# Swapping residues in an antibody against a Microviridae nonstructural protein

Our target was a nonstructural protein from Microviridae sp.: MQKVICSVRDITANVYSNPFTSQNVQTAMRDFAHACRDEASQLFKNPEDFQLFQLGTFDDDLGVIVGSEPKLVANATQFSLSKGE

We began with this antibody Fv, numbered sequentially along each chain: VH: DVQLQESGPSLVKPSQTLSLTCSVTGDSIENSLWSWIRKFPGNRLEYMGYVFDEEFLRYNPSLKSRISITRDTSKNQYYLDLNSVTTEDTATYYCANQNFEYWGQGTLVTVSA VL: DIVLTQSPATLSVTPGNSVSLSCRASQSLRLSLHWYQQKSHESPRLLIKYANQRHSGIPSRFRGRGRGTRFRLSINSVETEDFGMYFCQQTSKAPYTFGGGTKLEIK

Predicted complex (target, then binder):
């Protein structure tokens, strides 16, 4: 089975978070979207700084990681709530 | 390789609803945000909004009372509905993915009596 | 909404010469400014993302620079296929917005 390997990029620091796996891109994106609306998170506080990227895949049957060019999945600003929303 | 294609009527009467379809091939629409953008005569572009799912979607506030963007994952399509159109809604309508790397060819919709 | 002001509205150039197009934002975008080319009867084509990163397949004669509120797209040694419309776009704050465009035309 292939899972996706993702990371959150901080645009200002120009650094990617420690990578994490997710069942698929849809699940990673939904978790990212919820974090963008969590008032305690940096994604909520500073959405203009953060992006979700896919970095590759992980096959959990074979134990194989396949990397790729980082692919932008979403900007935190797409999910953040504006004031008054 | 992702491809998007808009389809729908090229002529809509004022006060009616403009309905367009974006058909996506080369990826599942569940894997991205999908946007609608329009270009008015005179080359002005307006971002209309996106859909990810029923919980996560957003519309341009200028259109919020009139716009609905939906998807059907079984058909790998997403849709634009724009209610109560006027001649000012005459534009070329584009669908695009989350980073605007892939765009449809565009479809001209004329709103005329 | 963030307003993006592009200048000039029209730029006439002889092929082989270089040009610079301007995009100014009503508030800081940091680096979240992108450039597109659109030729007649075609869809927009992403050229530069995040102020200075060329998109895959874009010739090196296209260069982006700037941050904050002032951005420029440079085209060195303009080729005949480069004529058309150029738009900037911001993704710093929703709703995302586009500039009014610069038309690049043959002199």
């Amino acid at each position: 089975m292939q899972k996706v390997i993702c990371s959150v990029r901080d645009i200002t620091a120009n650094v990617y978070s420690n990578p994490f796996t997710s069942q698929n891109v849809q699940t990673a994106m939904r978790d990212f979207a919820h974090a963008c609306r969590d008032e305690a998170s940096q994604l909520f506080k500073n959405p203009e700084d953060f992006q979700l990227f896919q970095l590759g895949t992980f096959d959990d049957d074979l134990g194989v990681i396949v990397g790729s060019e980082p692919k932008l999945v979403a900007n935190a600003t797409q999910f953040s709530l504006s004031k008054g929303e | 390789d992702v491809q998007l294609q808009e389809s729908g009527p090229s002529l809509v009467k004022p006060s009616q609803t403009l309905s367009l379809t974006c058909s996506v091939t080369g990826d599942s629409i569940e894997n991205s945000l999908w946007s609608w953008i329009r270009k008015f005569p005179g080359n002005r572009l307006e971002y209309m909004g996106y859909v990810f799912d029923e919980e996560f979607l957003r519309y341009n506030p200028s259109l919020k009372s009139r716009i609905s963007i939906t998807r059907d994952t079984s058909k790998n399509q997403y849709y634009l509905d724009l209610n109560s159109v006027t001649t000012e809604d005459t534009a070329t309508y584009y669908c695009a993915n989350q980073n605007f790397e892939y765009w449809g060819q565009g479809t001209l919709v004329t709103v005329s009596a | 909404d963030i307003v993006l002001t592009q200048s000039p509205a029209t730029l006439s150039v002889t092929p082989g010469n270089s040009v610079s197009l301007s995009c100014r934002a009503s508030q800081s975008l940091r680096l979240s400014l992108h450039w597109y080319q659109q030729k007649s009867h075609e869809s927009p084509r992403l050229l530069i993302k995040y102020a200075n990163q060329r998109h895959s397949g874009i010739p090196s004669r296209f260069r982006g620079r700037g941050r904050g509120t002032r951005f420029r797209l440079s085209i060195n040694s303009v080729e005949t296929e480069d004529f058309g419309m150029y738009f900037c776009q911001q993704t710093s704050k929703a709703p995302y917005t586009f500039g009014g465009g610069t038309k690049l035309e043959i002199k």

Every structure and every effect on binding here was computed, and none was measured.

## Around the VH and VL loops

The first mutant combined VH R58Q/N99S with VL R30Y. VH R58 had hydrogen-bonded to the backbone of target T77 and S80 and paired with E85, while sitting near the like charge of R37. VH N99 had rested on target L72, and VL R30 had formed salt bridges with target E48 and D49.

The combination was predicted to be deleterious. The glutamine kept only the bond to target S80, the serine scarcely reached L72, and the tyrosine lay against I11 and T12. Losing the salt bridges to target E48 and D49 may have mattered, though no swap was isolated.

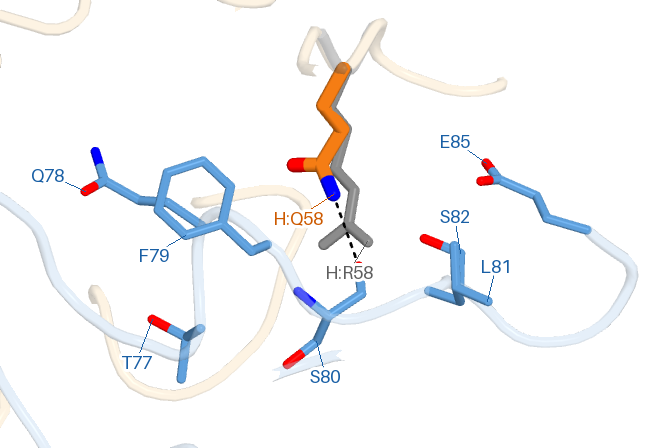
VH R58Q beside target T77 through S82 and E85, with the old side chain gray, the new one orange and target residues blue. Throughout, dashed lines are the polar contacts of just the one model drawn; only those that persist from model to model count as bonds in the text.

Next came VH S32G/N99G with VL S92D. VH S32 had only grazed target M29, VH N99 had leaned on target L72, and VL S92 had brushed target E48 and T77. These swaps were predicted to be damaging, and the antibody could not be placed reliably on the target. The glycines might have loosened their loops, or the aspartate repelled target E48, but both ideas remained guesses.

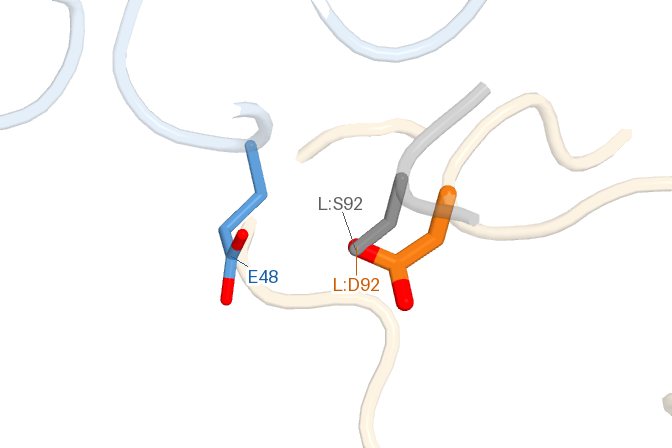
VL S92D beside target E48.

VH L57K changed a CDR-H2 leucine that had no lasting contact with the target. It was predicted to be neutral. The lysine found no steady partner either, which probably explained why the added charge mattered so little. The starting design remained the parent.

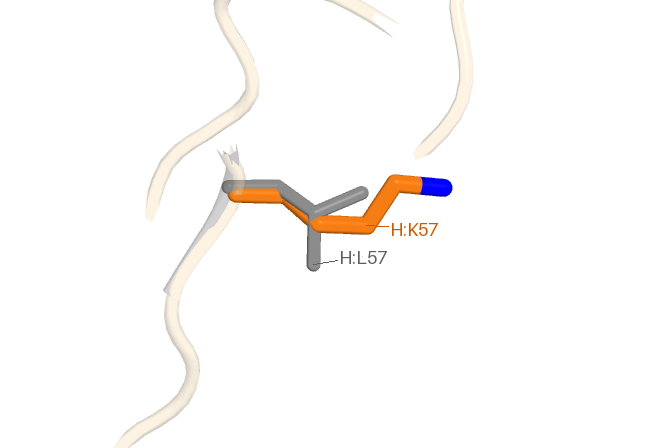
VH L57K, with no target residue near enough to draw.

VH S32W put a large ring into CDR-H1, where serine had hardly reached target M29. This swap was predicted to be beneficial, and the mutant became the parent. Tryptophan lay against target V25, K71 and V73, while neighboring VH L33 gained contact with target M29. The likely gain was buried nonpolar surface, which valines and the long stem of a lysine can both supply.

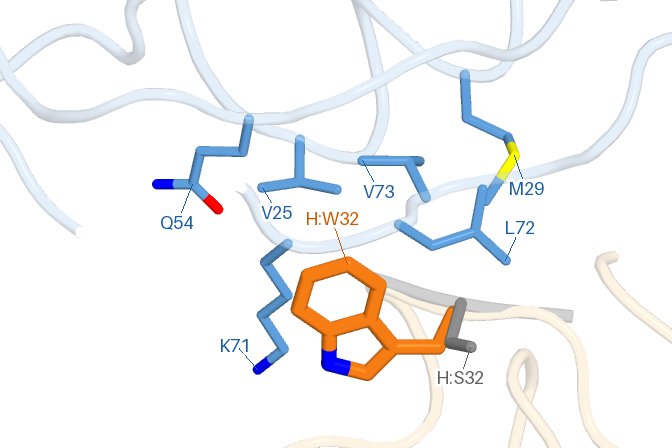
VH S32W among target V25, M29, K71 and V73.

In CDR-H3, VH N99L replaced the asparagine resting on target L72. The change was predicted to be deleterious. Leucine still met L72, but VH Q98 lost its hydrogen bond to that target residue's backbone, and VH E30 and N31 lost theirs to target Q26. In this parent, those losses apparently outweighed a new bond from VL Y96 to the backbone of target Q78.

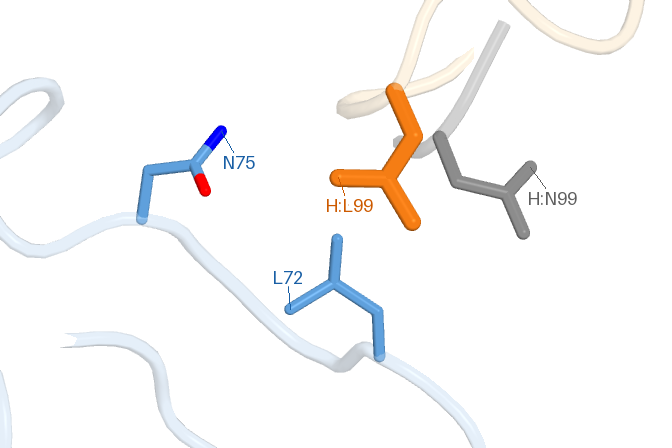
VH N99L beside target L72 and N75.

## The target helices around R30 and Q78

VH D53Y/F56T arrived with VL Y96R. VH D53 had formed a salt bridge with target R30, and VH F56 had nestled among target A33, H34, R37 and F79. VL Y96 had hydrogen-bonded to target N75 and T77 and touched Q78.

This mutant was predicted to be severely damaging, and no trustworthy arrangement of the complex emerged. Removing a charge pair and a well-surrounded ring together was a plausible cause, but the blame could not be divided among the swaps.

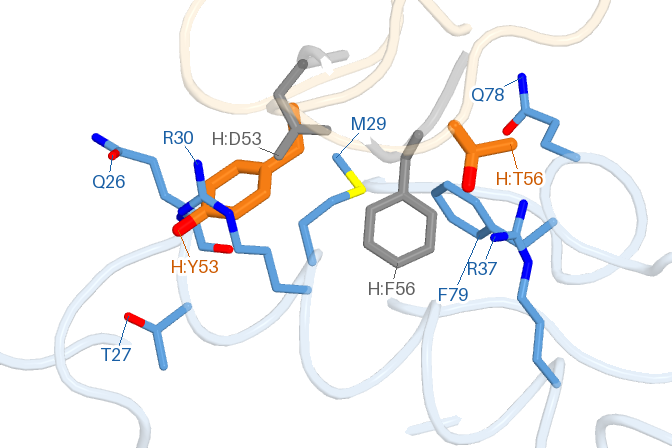
VH D53Y/F56T laid onto the parent's pose, near target M29, R30, R37 and F79.

Then VH L33I was joined by VL S32Y/Y96F. VH L33 had sat against target M29, Q78 and F79, VL S32 had skimmed target I11 and E48, and VL Y96 had bonded to target N75 and T77 while touching Q78.

Together they were predicted to be advantageous, giving us a new parent. Isoleucine kept the same neighbors, and phenylalanine stayed on target Q78 without the hydrogen bonds. VL Y32 now bonded to the backbone of target E48 and spread across E48, N75 and T77. Its longer reach seemed the likeliest source of the gain, although it was never tested alone.

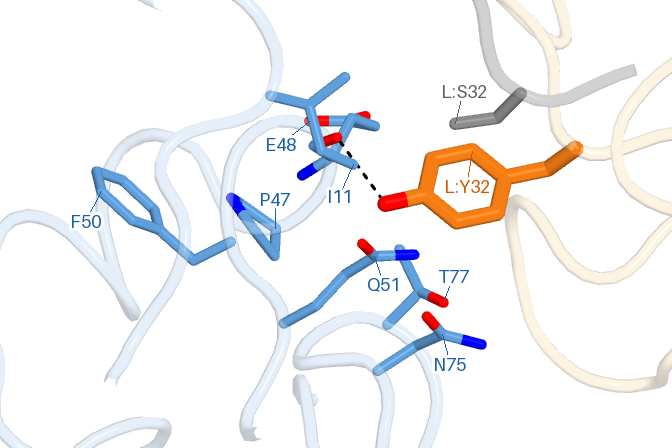
VL S32Y among target I11, E48, N75 and T77.

The following mutant carried VH E30A and VL S92T/F96D. The glutamate had leaned on target Q26, the serine had brushed E48 and T77, and the phenylalanine had covered Q78. The set was predicted to be tolerated, with no gain, so the parent stayed. Alanine hardly reached target Q26, threonine remained peripheral, and aspartate had no steady partner. Either the VL F96 ring contributed little, or a new bond from VH R58 to the backbone of target Q78 compensated.

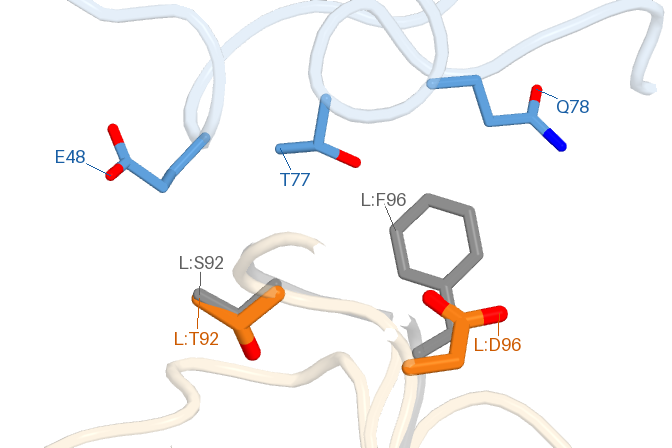
VL S92T/F96D near target E48, T77 and Q78.

VH E30T/W32S/I33L reworked CDR-H1, where glutamate had touched target Q26, tryptophan V25, K71 and V73, and isoleucine M29, Q78 and F79. The net effect was predicted to be neutral, and the parent was retained. Threonine kept target Q26, leucine lost M29, and serine gave up the tryptophan's whole patch. VH Q98 gained a hydrogen bond to target Q78, perhaps an offset, but the contacts did not fully explain why a previously helpful tryptophan was dispensable here.

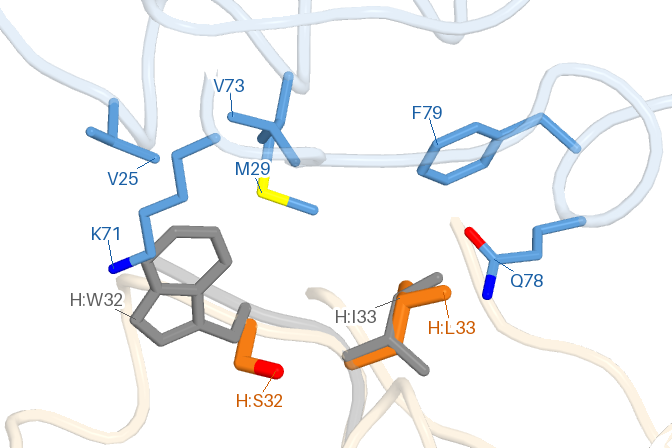
VH W32S/I33L near target V25, M29, K71, V73, Q78 and F79.

## CDR-L3 and CDR-H3

VL S92T then appeared alone, at a serine just within reach of target E48 and T77. It was predicted to be neutral and was not kept. Threonine touched the same residues just as faintly, so its extra methyl group probably had little to bury.

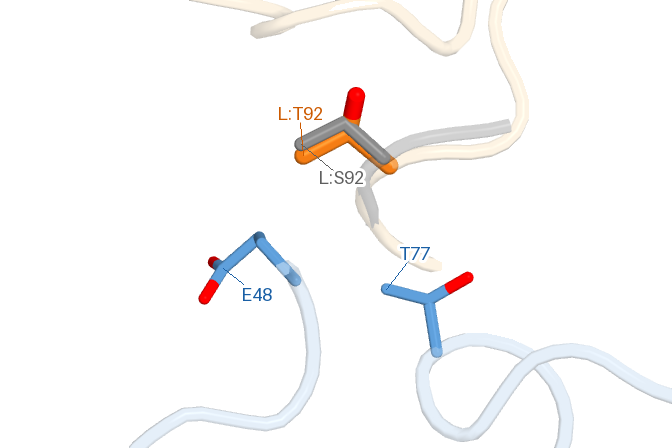
VL S92T beside target E48 and T77.

Nearby, VL A94L enlarged an alanine that had grazed target S82. The larger side chain was predicted to be damaging. It approached target T77, Q78, S80 and S82 without settling against any. Leucine may have suited these polar neighbors poorly, though such faint contacts gave no firm explanation.

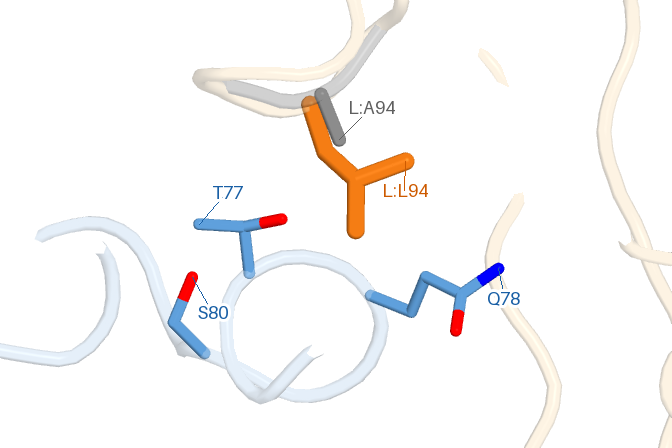
VL A94L near target T77, Q78 and S80.

VH Q98G/N99L came next, together with VL A94L. In the parent, VH Q98 had hydrogen-bonded to the backbone of target V73, while the asparagine and alanine had only skimmed target L72 and S82, respectively.

This combination was predicted to be beneficial, and all three swaps were carried forward. The backbone of VH G98 bonded to target Q78, VH L99 settled on target L72, and VH Y50 reached target F79. VL L94 remained loosely engaged. Each leucine had been unfavorable alone, so glycine may have given CDR-H3 the room or flexibility to fit differently. The lesson was that a swap's value could depend on its company.

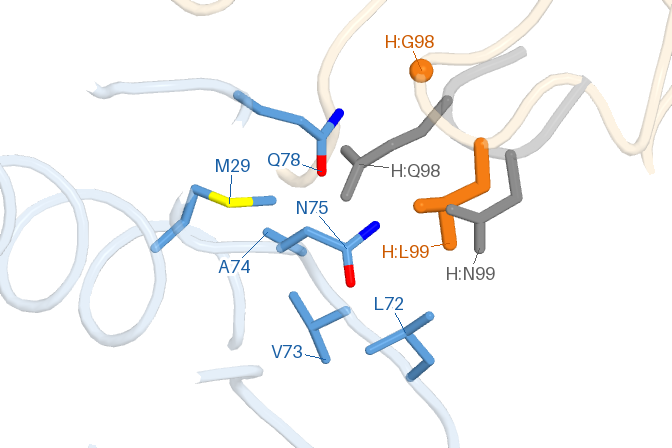
VH Q98G/N99L near target L72, V73, N75 and Q78.

## CDR-H2 and the surrounding loops

VH E55G removed a glutamate that had formed a salt bridge with target R30. Its removal was predicted to be deleterious. The glycine backbone bonded to target R37, but the charge pair was gone and VH Y50 slipped off target F79. An acidic residue probably suited this arginine-bearing helix better, and glycine may also have slackened the loop.

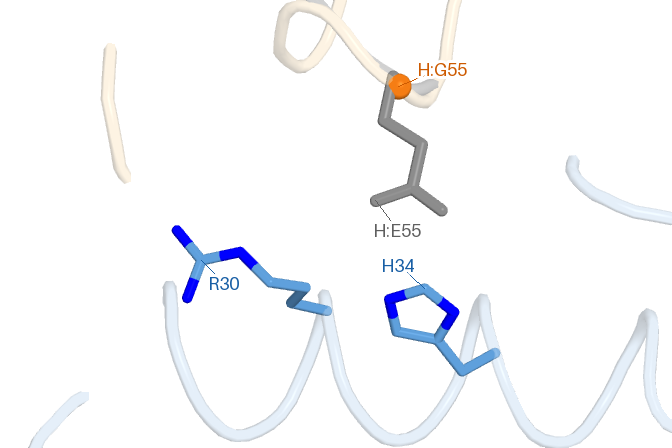
VH E55G beside target R30 and H34.

VH E30K/N31Q was paired with VL F96L. VH E30 had touched target Q26 and bonded to it through its own backbone, VH N31 had met target V25 and the backbone of Q26, and VL F96 had covered target Q78.

The mutant was predicted to be damaging. Lysine stayed on target Q26 without the hydrogen bond, glutamine bonded to the backbone of V25 and Q26, and leucine made no lasting contact. VL Y32 also lost target T77. Since losing the VL F96 ring had been tolerated in an earlier combination, suspicion fell partly on CDR-H1, without proof.

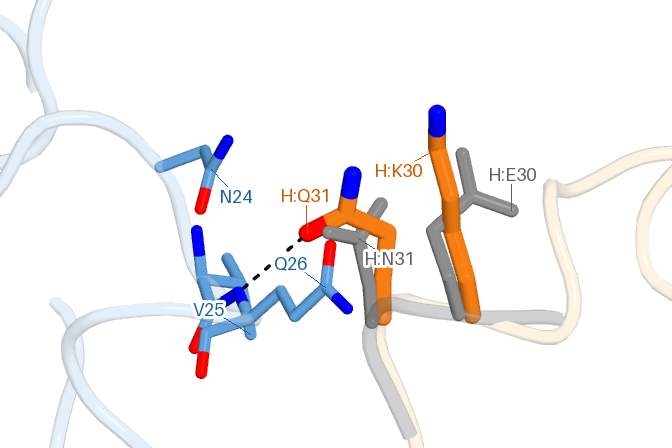
VH E30K/N31Q beside target N24, V25 and Q26.

VH F52L/L99F took a ring out of one loop and put one into another. VH F52 had lain across target Q26, M29 and R30, and VH L99 on target L72. The exchange was predicted to be strongly deleterious. VH L52 met target M29 and F79 but abandoned Q26 and R30, while VH F99 spread over target L72, V73 and A74. VH N31 also lost its backbone partner at target Q26. Perhaps the helix needed the broad aromatic face, though crowding in CDR-H3 could not be excluded.

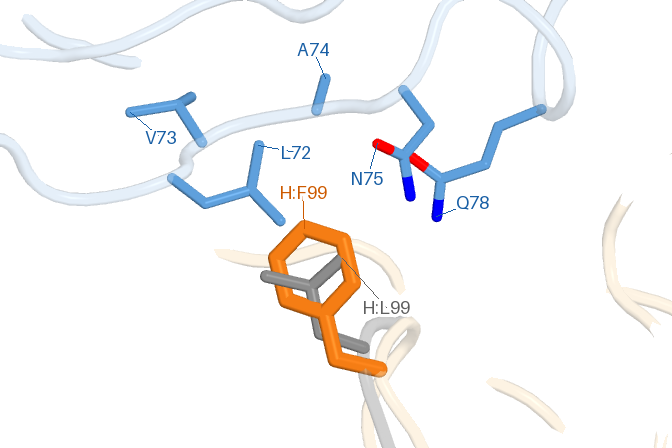
VH L99F near target L72, V73 and A74.

Another mutant joined VH N31R/L99I to VL Y50M. The asparagine had touched target V25 and bonded to the backbone of Q26, and the leucine had rested on L72. The tyrosine had covered target L72 and N75, hydrogen-bonding to the latter.

These swaps were predicted to be highly damaging. Arginine kept target V25 but lost the hydrogen bond, isoleucine stayed on L72, and methionine merely brushed I11 and Q51. The likely cost was weakening two separate patches at once, in unknown proportions.

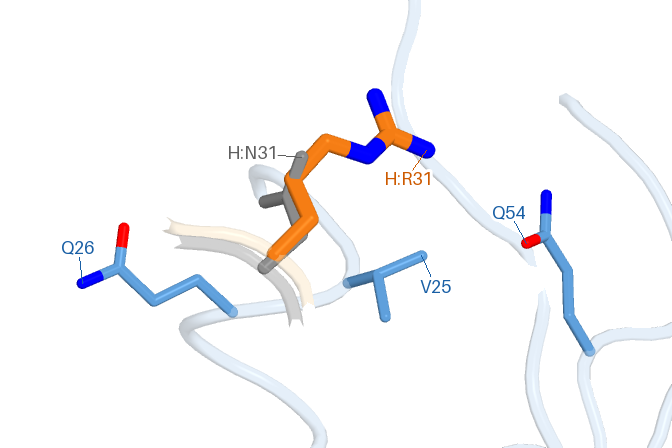
VH N31R near target V25, Q26 and Q54.

VH L57K returned in the current parent, where the leucine still had no steady target partner. Once again it was predicted to be neutral, and it was left behind. VH E55 picked up a hydrogen bond to target H34, but the lysine stayed unengaged, consistent with a position outside the interface.

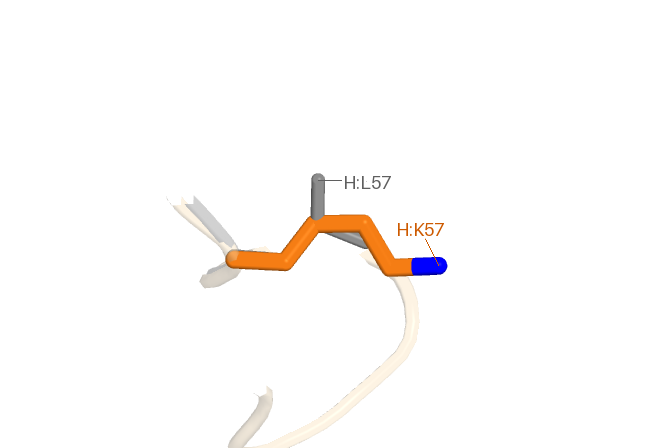
VH L57K, with no target residue within drawing distance.

VH R58F came with VL T91L. The arginine had paired with target E85 while lying close to positively charged R37, and the threonine's backbone had bonded to target T77.

The pair was predicted to be advantageous and was kept. Phenylalanine made no steady contact, leucine preserved the backbone bond, and VH Y50 shifted from target F79 to Q78. Relief of repulsion from target R37 may have outweighed the lost salt bridge. However, VH R58Q had also removed that charge within an unfavorable combination, and the share belonging to VL T91L was unknown.

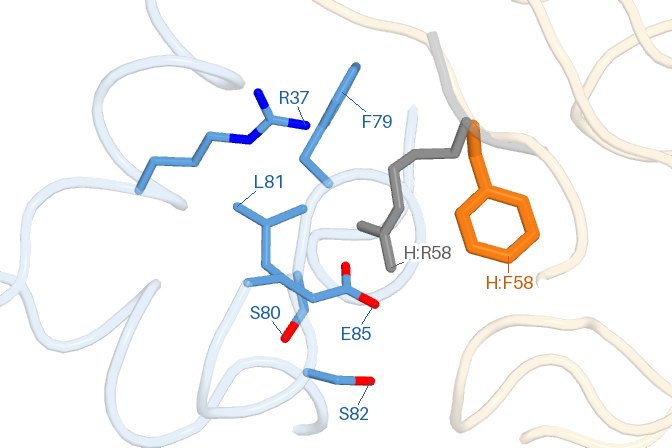
VH R58F near target R37, F79, S80 and E85.

## The whole interface

That mutant was the best overall and was predicted to bind far better than the start. It carried VH S32W/L33I/R58F/Q98G/N99L and VL S32Y/T91L/A94L/Y96F.

Its sequence was: VH: DVQLQESGPSLVKPSQTLSLTCSVTGDSIENWIWSWIRKFPGNRLEYMGYVFDEEFLFYNPSLKSRISITRDTSKNQYYLDLNSVTTEDTATYYCANGLFEYWGQGTLVTVSA VL: DIVLTQSPATLSVTPGNSVSLSCRASQSLRLYLHWYQQKSHESPRLLIKYANQRHSGIPSRFRGRGRGTRFRLSINSVETEDFGMYFCQQLSKLPFTFGGGTKLEIK

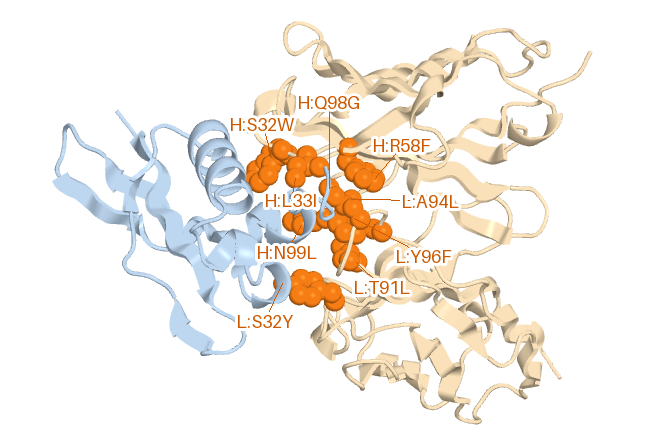
The final complex, with the target pale blue, the binder pale orange and side chains that differ from the start as orange spheres.

So what did this target want? Along its helix from V25 to R37, the predictions favored aromatic rings at VH F52 and F56, acids at VH D53 and E55 near target R30, and a small amide at VH N31 for the backbone of target Q26. VH I33 supplied nonpolar contact with target M29 and F79. VH W32 covered target V25 and V73, though its benefit depended on context.

Across target L72 to Q78, they favored hydrogen-bonding tyrosines at VH Y50 and VL Y50, backbone bonds from VH G98 and VL L91, and leucine at VH 99 when accompanied by that glycine. Acidic target E48 and D49 were matched by VL R30 and Y32.

The predictions discouraged combinations that stripped the rings from VH F52, VH F56 or VL Y50, as well as lone leucine swaps at VH 99 or VL 94, and perhaps positive charge beside target R37. Lysine at VH 57 and threonine at VL 92 offered no predicted gain.